Interviewer: This site on Tessaracoccus aldolase mixes acidic side chains with greasy patches on helices. How does a nanobody cover the hydrophobic parts while accommodating so much negative charge?

The target sequence is: MMVPMPTASAPSGLIVCLDDVTLDDLIGAVEVMVQEGLRTFSLPARHEEVDDIVAIFGARATFGVHGPVSAADVEWLRPWAAFILADVADEDLVHAAADAQVPVWVQAMTPGEVRSALSAGVAGAMLYPADVVGHVMAERLRTLGLAEHVIPRGGIGAFSATEWLKAGAPAACVDSTLLGDALRGGDLGMLRDRCGSFVKVNNDAADRAAKA

The starting nanobody is: QVQLVESGGGVVQTGDSLMLSCTVSGHSFPIQRSGWFRQTPRKQREFVAAIFLKTDITIYGNSVKGRFTVSRDNAKNMVYLRMNSLKPEDTAVYFCAVKLSRSSSRYGLSKMEYWGQGTQVTVSS

Backbone model:
Amino acid sequence: MMVPMPTASAPSGLIVCLDDVTLDDLIGAVEVMVQEGLRTFSLPARHEEVDDIVAIFGARATFGVHGPVSAADVEWLRPWAAFILADVADEDLVHAAADAQVPVWVQAMTPGEVRSALSAGVAGAMLYPADVVGHVMAERLRTLGLAEHVIPRGGIGAFSATEWLKAGAPAACVDSTLLGDALRGGDLGMLRDRCGSFVKVNNDAADRAAKA
Amino acid sequence: QVQLVESGGGVVQTGDSLMLSCTVSGHSFPIQRSGWFRQTPRKQREFVAAIFLKTDITIYGNSVKGRFTVSRDNAKNMVYLRMNSLKPEDTAVYFCAVKLSRSSSRYGLSKMEYWGQGTQVTVSS
């Protein structure tokens, strides 16, 4: 294979974090979201059908991975994963991901843990669970000069994602508030309807970035 | 017993079109997805196209994208593959395959639940 290694770019805007469900269960929801303008997704670590999912959507969407990721996974991930949202990041994972030029955000809940992640040499922290912590944390982290290194994850909706992105977060993860039951047989028309407010979050974030 | 029967194969010239059909019978549960695959004697089976019947989403292998179209007729339990702009490289045995809606197993695109016997397509220069 002669392919220049793509430069991994930091995720921006919304990341739709998908559940560990079969290709048959996710394909309709992902297609609807791509059609509506949501282009960045995260797959559960070691999803058994990742090759098929990337083959179907990879030209129209960016994929990363979330969950328990080890250094051993990185060689398998590097051809397709634009980012890693890791539960934990030991020294081996940090080195392997750096060598592969895949940015890592590691789970954190407090500003101290965010600082610890940065000291460990990862791109930043994934603040989890963000719905429990609350969107007010985004402004707190901005005041501390940390928000640009934090991606919130866990149960947040369009309003909360907006507050995080305004505070300087490079990206924000959404899941249940957008997906509802769409990955479990739910109505894809209702998913399409929910996409509107989330696409607006993306567009507004892109507009802010262009004006900065 | 689930049976898949392909038809429509044959010998055609480069640039011609051909339509393959697959009749699915004997299934107790609705079809969740259907696919077409092809194989030459010395190569691994290659994914050609699939259609996901709940959503009508279609997927194509890179070598056939833009030239082939997969479609279906649920009333007749038929799946079709229309092949346009055929090349000698498309010469292969073409197989129809399905996955039923009740299967809980994770079947990737290259590993389907039920397979037909195949139909030969030969494209002459």

Designer: It begins with its R33 and K99 paired with target D24, and its R106 with target D20, while its F52, I57, I59 and L109 rest against the helices. All structures and binding effects here are computed predictions, not measurements. Numbering runs sequentially along each chain, without an antibody scheme.

Interviewer: Taking that as the working design, what do R33K and L109I do together?

Designer: The modelled interaction gets much weaker. Originally, R33 forms a salt bridge with target D24, and L109 lies against target L23 and D52. The variant cannot be placed reliably, and this design alone cannot separate the changes.

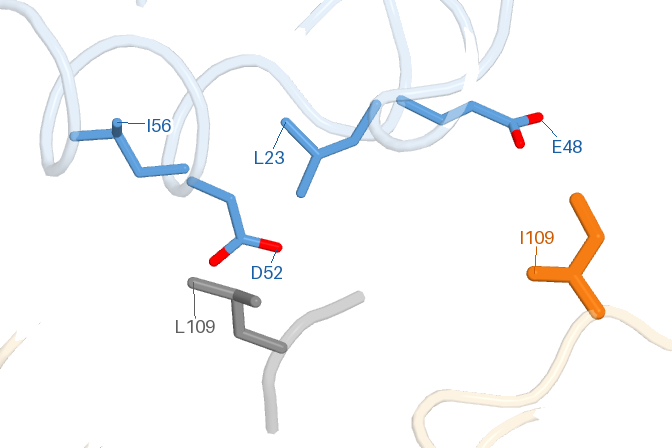
L109I overlaid on the earlier pose near target L23, E48, D52 and I56, with the old side chain gray, the new orange and target residues blue. Here and below, any dashes link polar atoms that lie close in one sampled model; only those that persist from model to model count as bonds in the text.

Interviewer: What about F52L, in CDR2?

Designer: It is a far poorer predicted binder. The ring of F52 covers target L23, D24 and I27. Leucine gives no dependable pose, perhaps because it lacks that broad, flat surface.

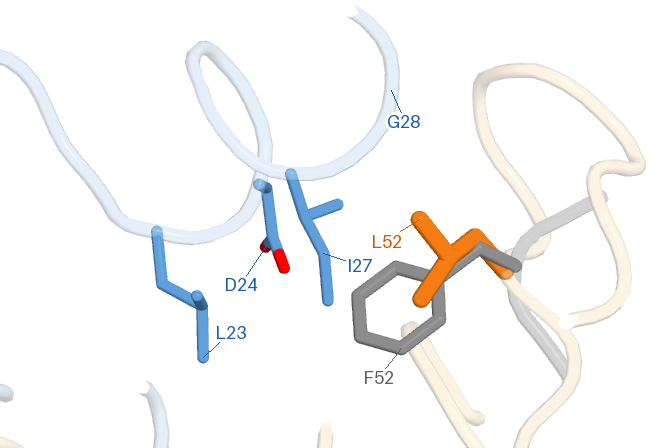
F52L beside target L23, D24, I27 and G28.

Interviewer: And F52N?

Designer: The predicted effect is strongly negative, again with uncertain placement. Small, polar asparagine seems ill suited to target L23 and I27, and the leucine result suggests that hydrophobicity alone is insufficient.

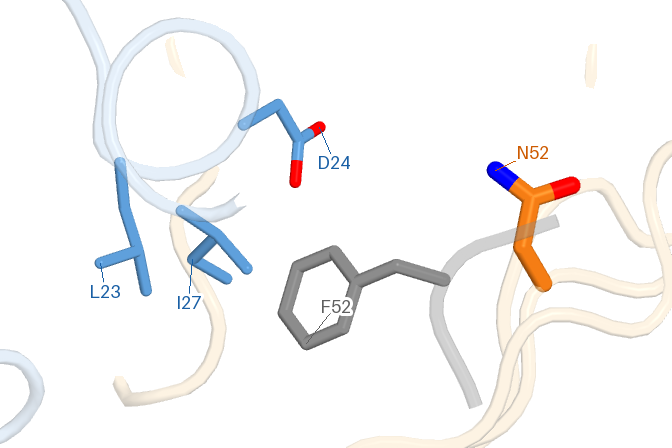
F52N beside target L23, D24 and I27.

Interviewer: How do I59L and L109V fare?

Designer: The modelled interface deteriorates sharply. I59 in CDR2 normally meets target I56, while L109 in CDR3 meets target L23 and D52. The new contacts are unclear. Both replacements stay hydrophobic, so shape or reach may matter at either position.

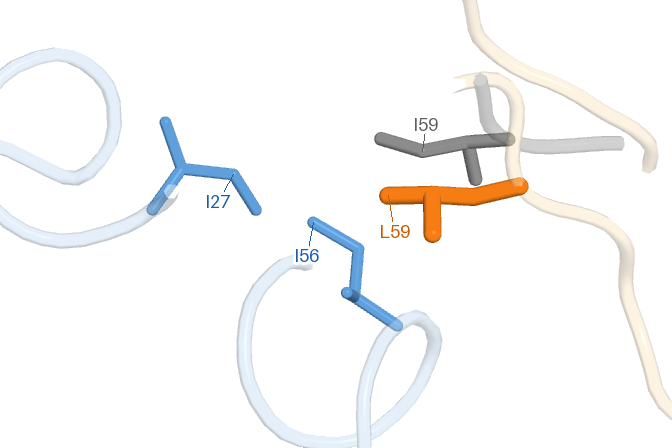
I59L beside target I27 and I56.

Interviewer: What happens with R33N and K54N?

Designer: That is expected to be a much weaker binder, with no trustworthy pose. It removes positive charge from R33, the partner of target D24, and from K54, which only grazes target G185. Either loss could matter on an acidic surface.

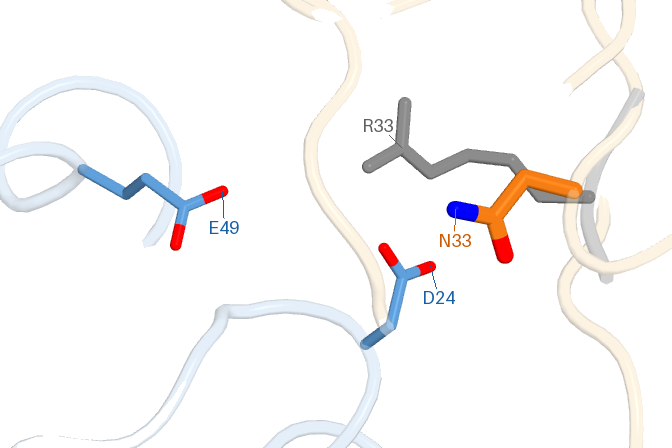
R33N overlaid on the earlier pose, near target D24 and E49.

Interviewer: And L109I alone?

Designer: The modelled interaction gets weaker, and the placement is uncertain. Isoleucine branches next to the backbone, which might disturb packing on target L23 or the backbone hydrogen bond to target D52. The loss is milder than with R33K included, suggesting that change also did harm.

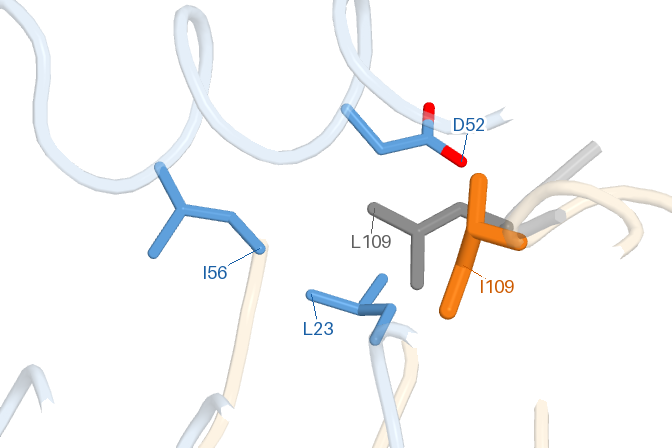
L109I beside target L23, D52 and I56.

Interviewer: What about Q32L with D56G?

Designer: The predicted effect is negative. Q32 in CDR1 rests against target D24, whereas binder D56 has no consistent partner. Leucine may suit that acid poorly, or glycine may loosen CDR2, but there is no reliable pose to decide.

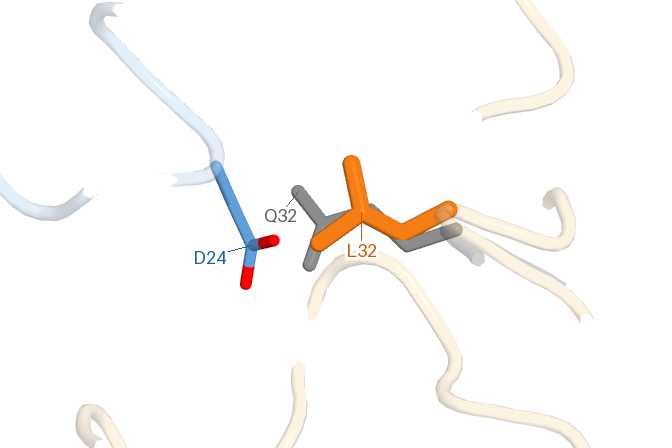
Q32L beside target D24.

Interviewer: And R33N by itself?

Designer: It is a far poorer predicted binder, even with K54 intact. No clear pose emerges, but neutral asparagine cannot make a salt bridge to target D24. Since lysine also appears unfavorable, arginine's reach and hydrogen-bonding geometry may matter alongside its charge.

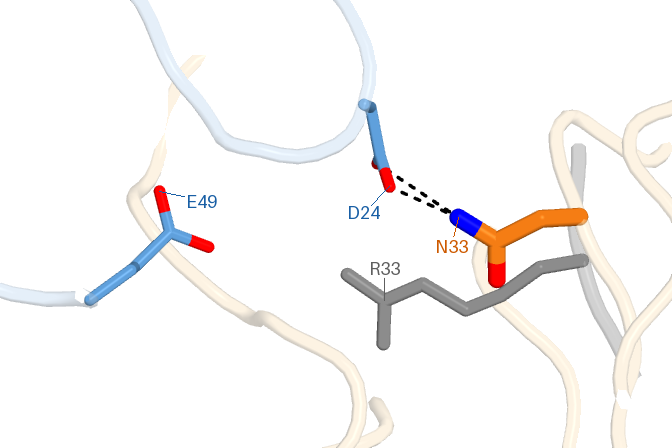
R33N near target D24 and E49.

Interviewer: What does M112Y do in CDR3?

Designer: The modelled interface improves, and this replaces the start as the working design. Neither side chain steadily touches the target. Elsewhere, binder R106 gains packing against target D20, and binder G108 gains a backbone hydrogen bond to target E49. Tyrosine may therefore help by shaping the loop.

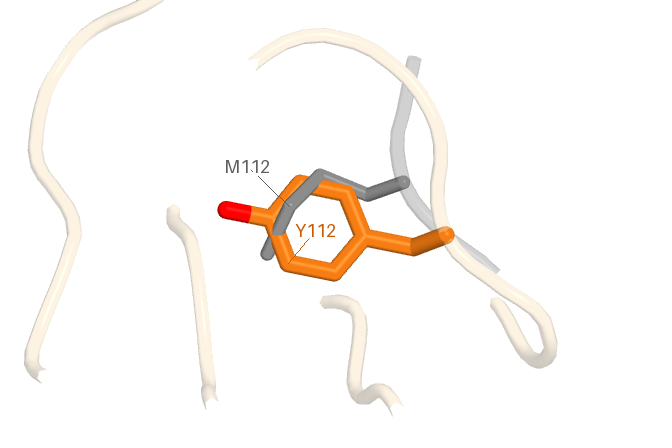
M112Y, with no target residue close enough to draw.

Interviewer: From there, what about F52W and R106K?

Designer: The modelled interaction gets much weaker. W52 keeps the ring's contacts and adds a hydrogen bond to target D24. K106, however, loses arginine's salt bridge to target D20 and hydrogen bond to its backbone, merely brushing target T22, E48 and E49. Binder G108 also releases target E49, and binder L109 leaves target L23. That casts suspicion on R106K without isolating it.

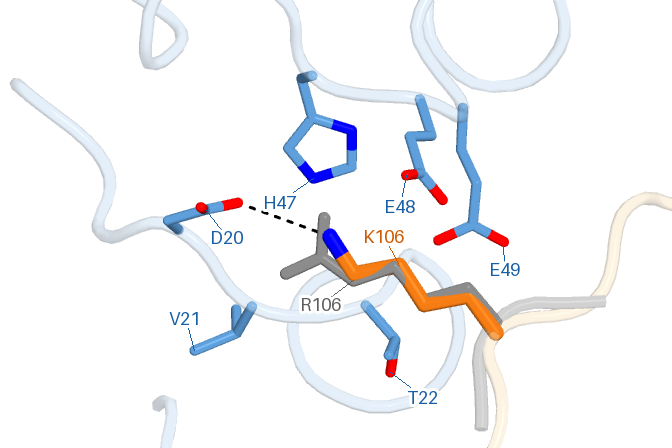
R106K among target D20, V21, T22, H47, E48 and E49.

Interviewer: And L53F, in CDR2?

Designer: This is a better predicted binder, so F53 joins Y112 in the working design. Neither leucine nor phenylalanine holds a lasting target contact here, so the contacts leave the gain unexplained.

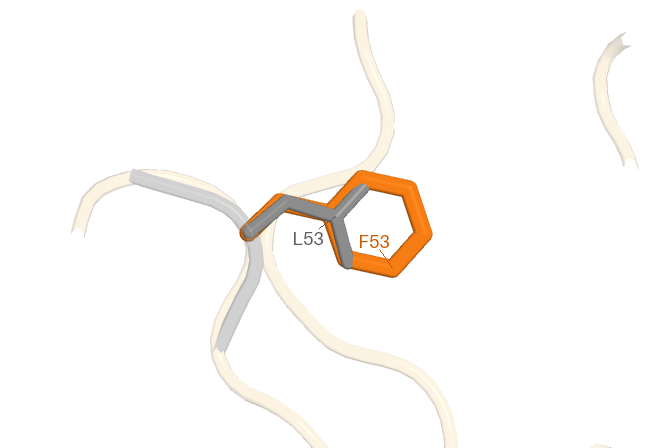
L53F, with no target residue close enough to draw.

Interviewer: How about K99T with Y107L, both in CDR3?

Designer: The modelled interface deteriorates. Short, neutral threonine gives up lysine's packing and salt bridge with target D24, while binder position 107 skims target E49 either way. The lost charge pair is the likelier cause, though the changes come together.

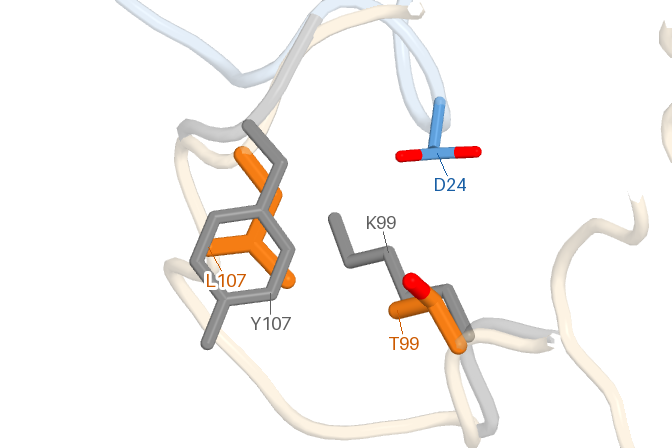
K99T and Y107L, with target D24.

Interviewer: And K99H with L109Y?

Designer: The predicted effect is strongly negative, leaving no dependable pose. Histidine is shorter than lysine and mostly neutral, a doubtful partner for target D24. Tyrosine may crowd the space leucine occupies among target L23, D52 and I56. Either could be responsible.

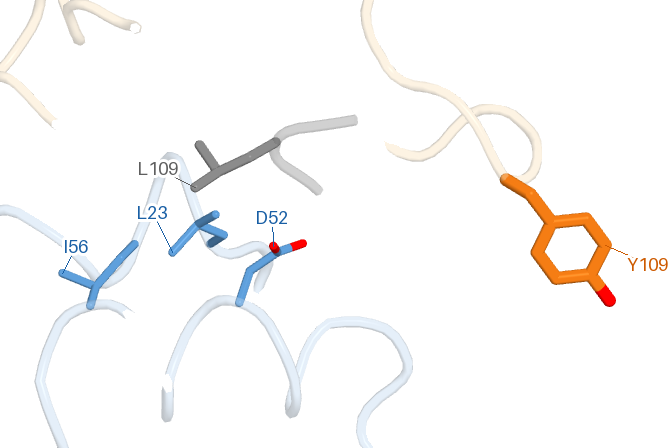
L109Y overlaid on the earlier pose, near target L23, D52 and I56.

Interviewer: What do K54R and S104T do?

Designer: The modelled interaction gets stronger, and both enter the working design. Where lysine grazes target G185 and G186, R54 hydrogen-bonds to their backbones and packs against G185. Arginine's branched tip is well suited to the accessible carbonyls of a glycine-rich loop. Binder position 104 only brushes target T22 before and after, so R54 is the more plausible contributor.

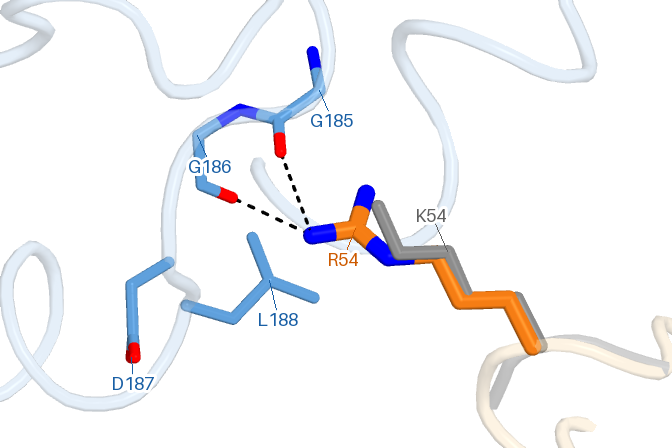
K54R beside target G185, G186, D187 and L188.

Interviewer: What about G108S?

Designer: It is expected to be a weaker binder. Glycine's backbone hydrogen bond to target E49 gives way to a faint contact with target D52. Binder R106 gains a salt bridge to target E49, but binder K99 and L109 lose packing on target D24 and I56, respectively. The loop may need glycine's conformational freedom.

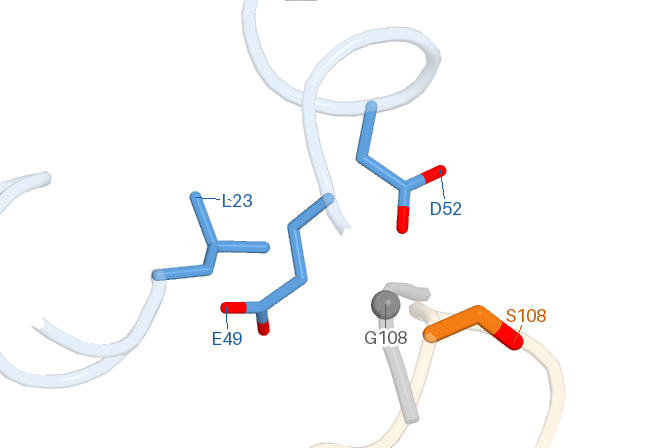
G108S near target L23, E49 and D52.

Interviewer: And L109Q?

Designer: The modelled interface deteriorates greatly, and the nanobody shifts. Glutamine abandons target L23, D52 and I56 and hardly reaches target E48. Binder R33 and Y107 pick up target E49 and E48, respectively, but binder R54, K99 and R106 all lose contacts. Together with the other replacements here, this suggests that leucine's shape and hydrophobicity anchor the pose.

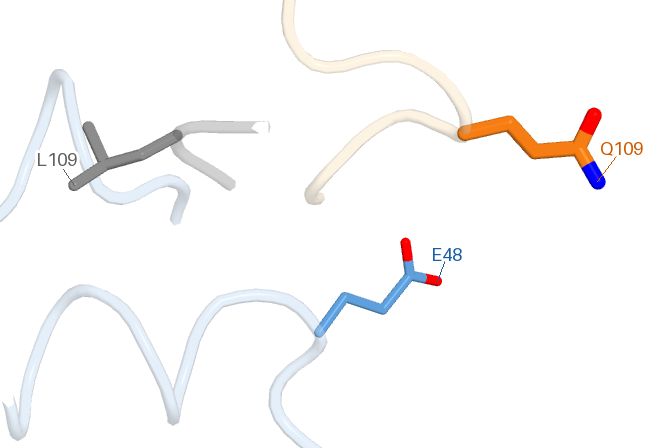
L109Q near target E48, with the earlier binder overlaid on the new pose.

Interviewer: What happens with R54K and S105T?

Designer: The predicted effect is negative, so the working design stands. Lysine loses the hydrogen bonds to the backbone of target G185 and G186, while binder position 105 has no steady contact in either form. This again points to R54, although neither comparison changes it alone.

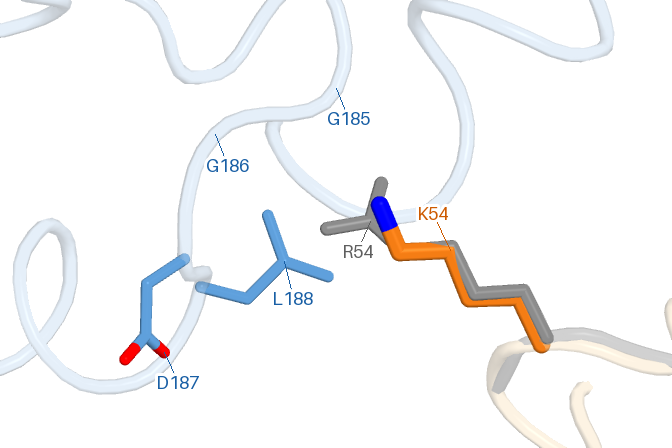
R54K beside target G185, G186, D187 and L188.

Interviewer: Which design comes out best overall?

Designer: The one carrying L53F, K54R, S104T and M112Y. It is a far better predicted binder than the start, with a confidently modelled interface.

Its sequence is: QVQLVESGGGVVQTGDSLMLSCTVSGHSFPIQRSGWFRQTPRKQREFVAAIFFRTDITIYGNSVKGRFTVSRDNAKNMVYLRMNSLKPEDTAVYFCAVKLSRSTSRYGLSKYEYWGQGTQVTVSS

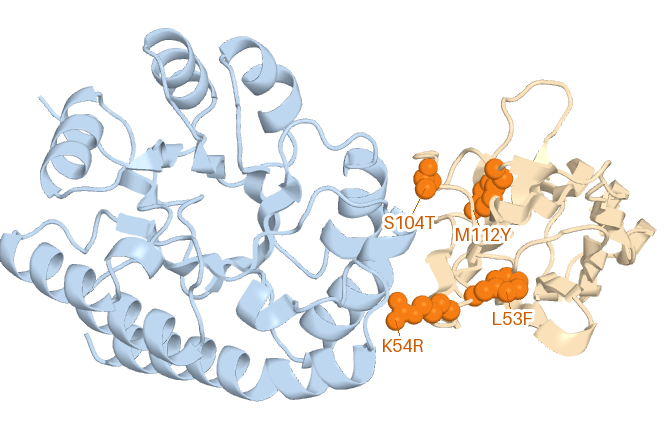
The final complex, with the target pale blue, the binder pale orange and side chains that differ from the start as orange spheres.

Interviewer: So what does this target want from a binder?

Designer: The predictions favor long, positive side chains facing its acids: binder R33 and K99 at target D24, with binder Q32 alongside, and binder R106 at target D20. On the helices they favor closely fitted hydrophobic groups: the binder's F52 ring over target L23 and I27, its I57 against target I27 and E31, its I59 against target I56, and its L109 between target L23, D52 and I56.

Backbone hydrogen bonds complete the modelled interface, from binder R54 to target G185 and G186, and from binder G108 to target E49. Aromatic residues at binder positions 53 and 112 are also favored, apparently indirectly.

The predictions argue against shortening or neutralizing those positive residues, assuming lysine can stand in for arginine, removing the ring at binder position 52, adding a side chain at 108, or replacing leucine at 109, even with its isomer.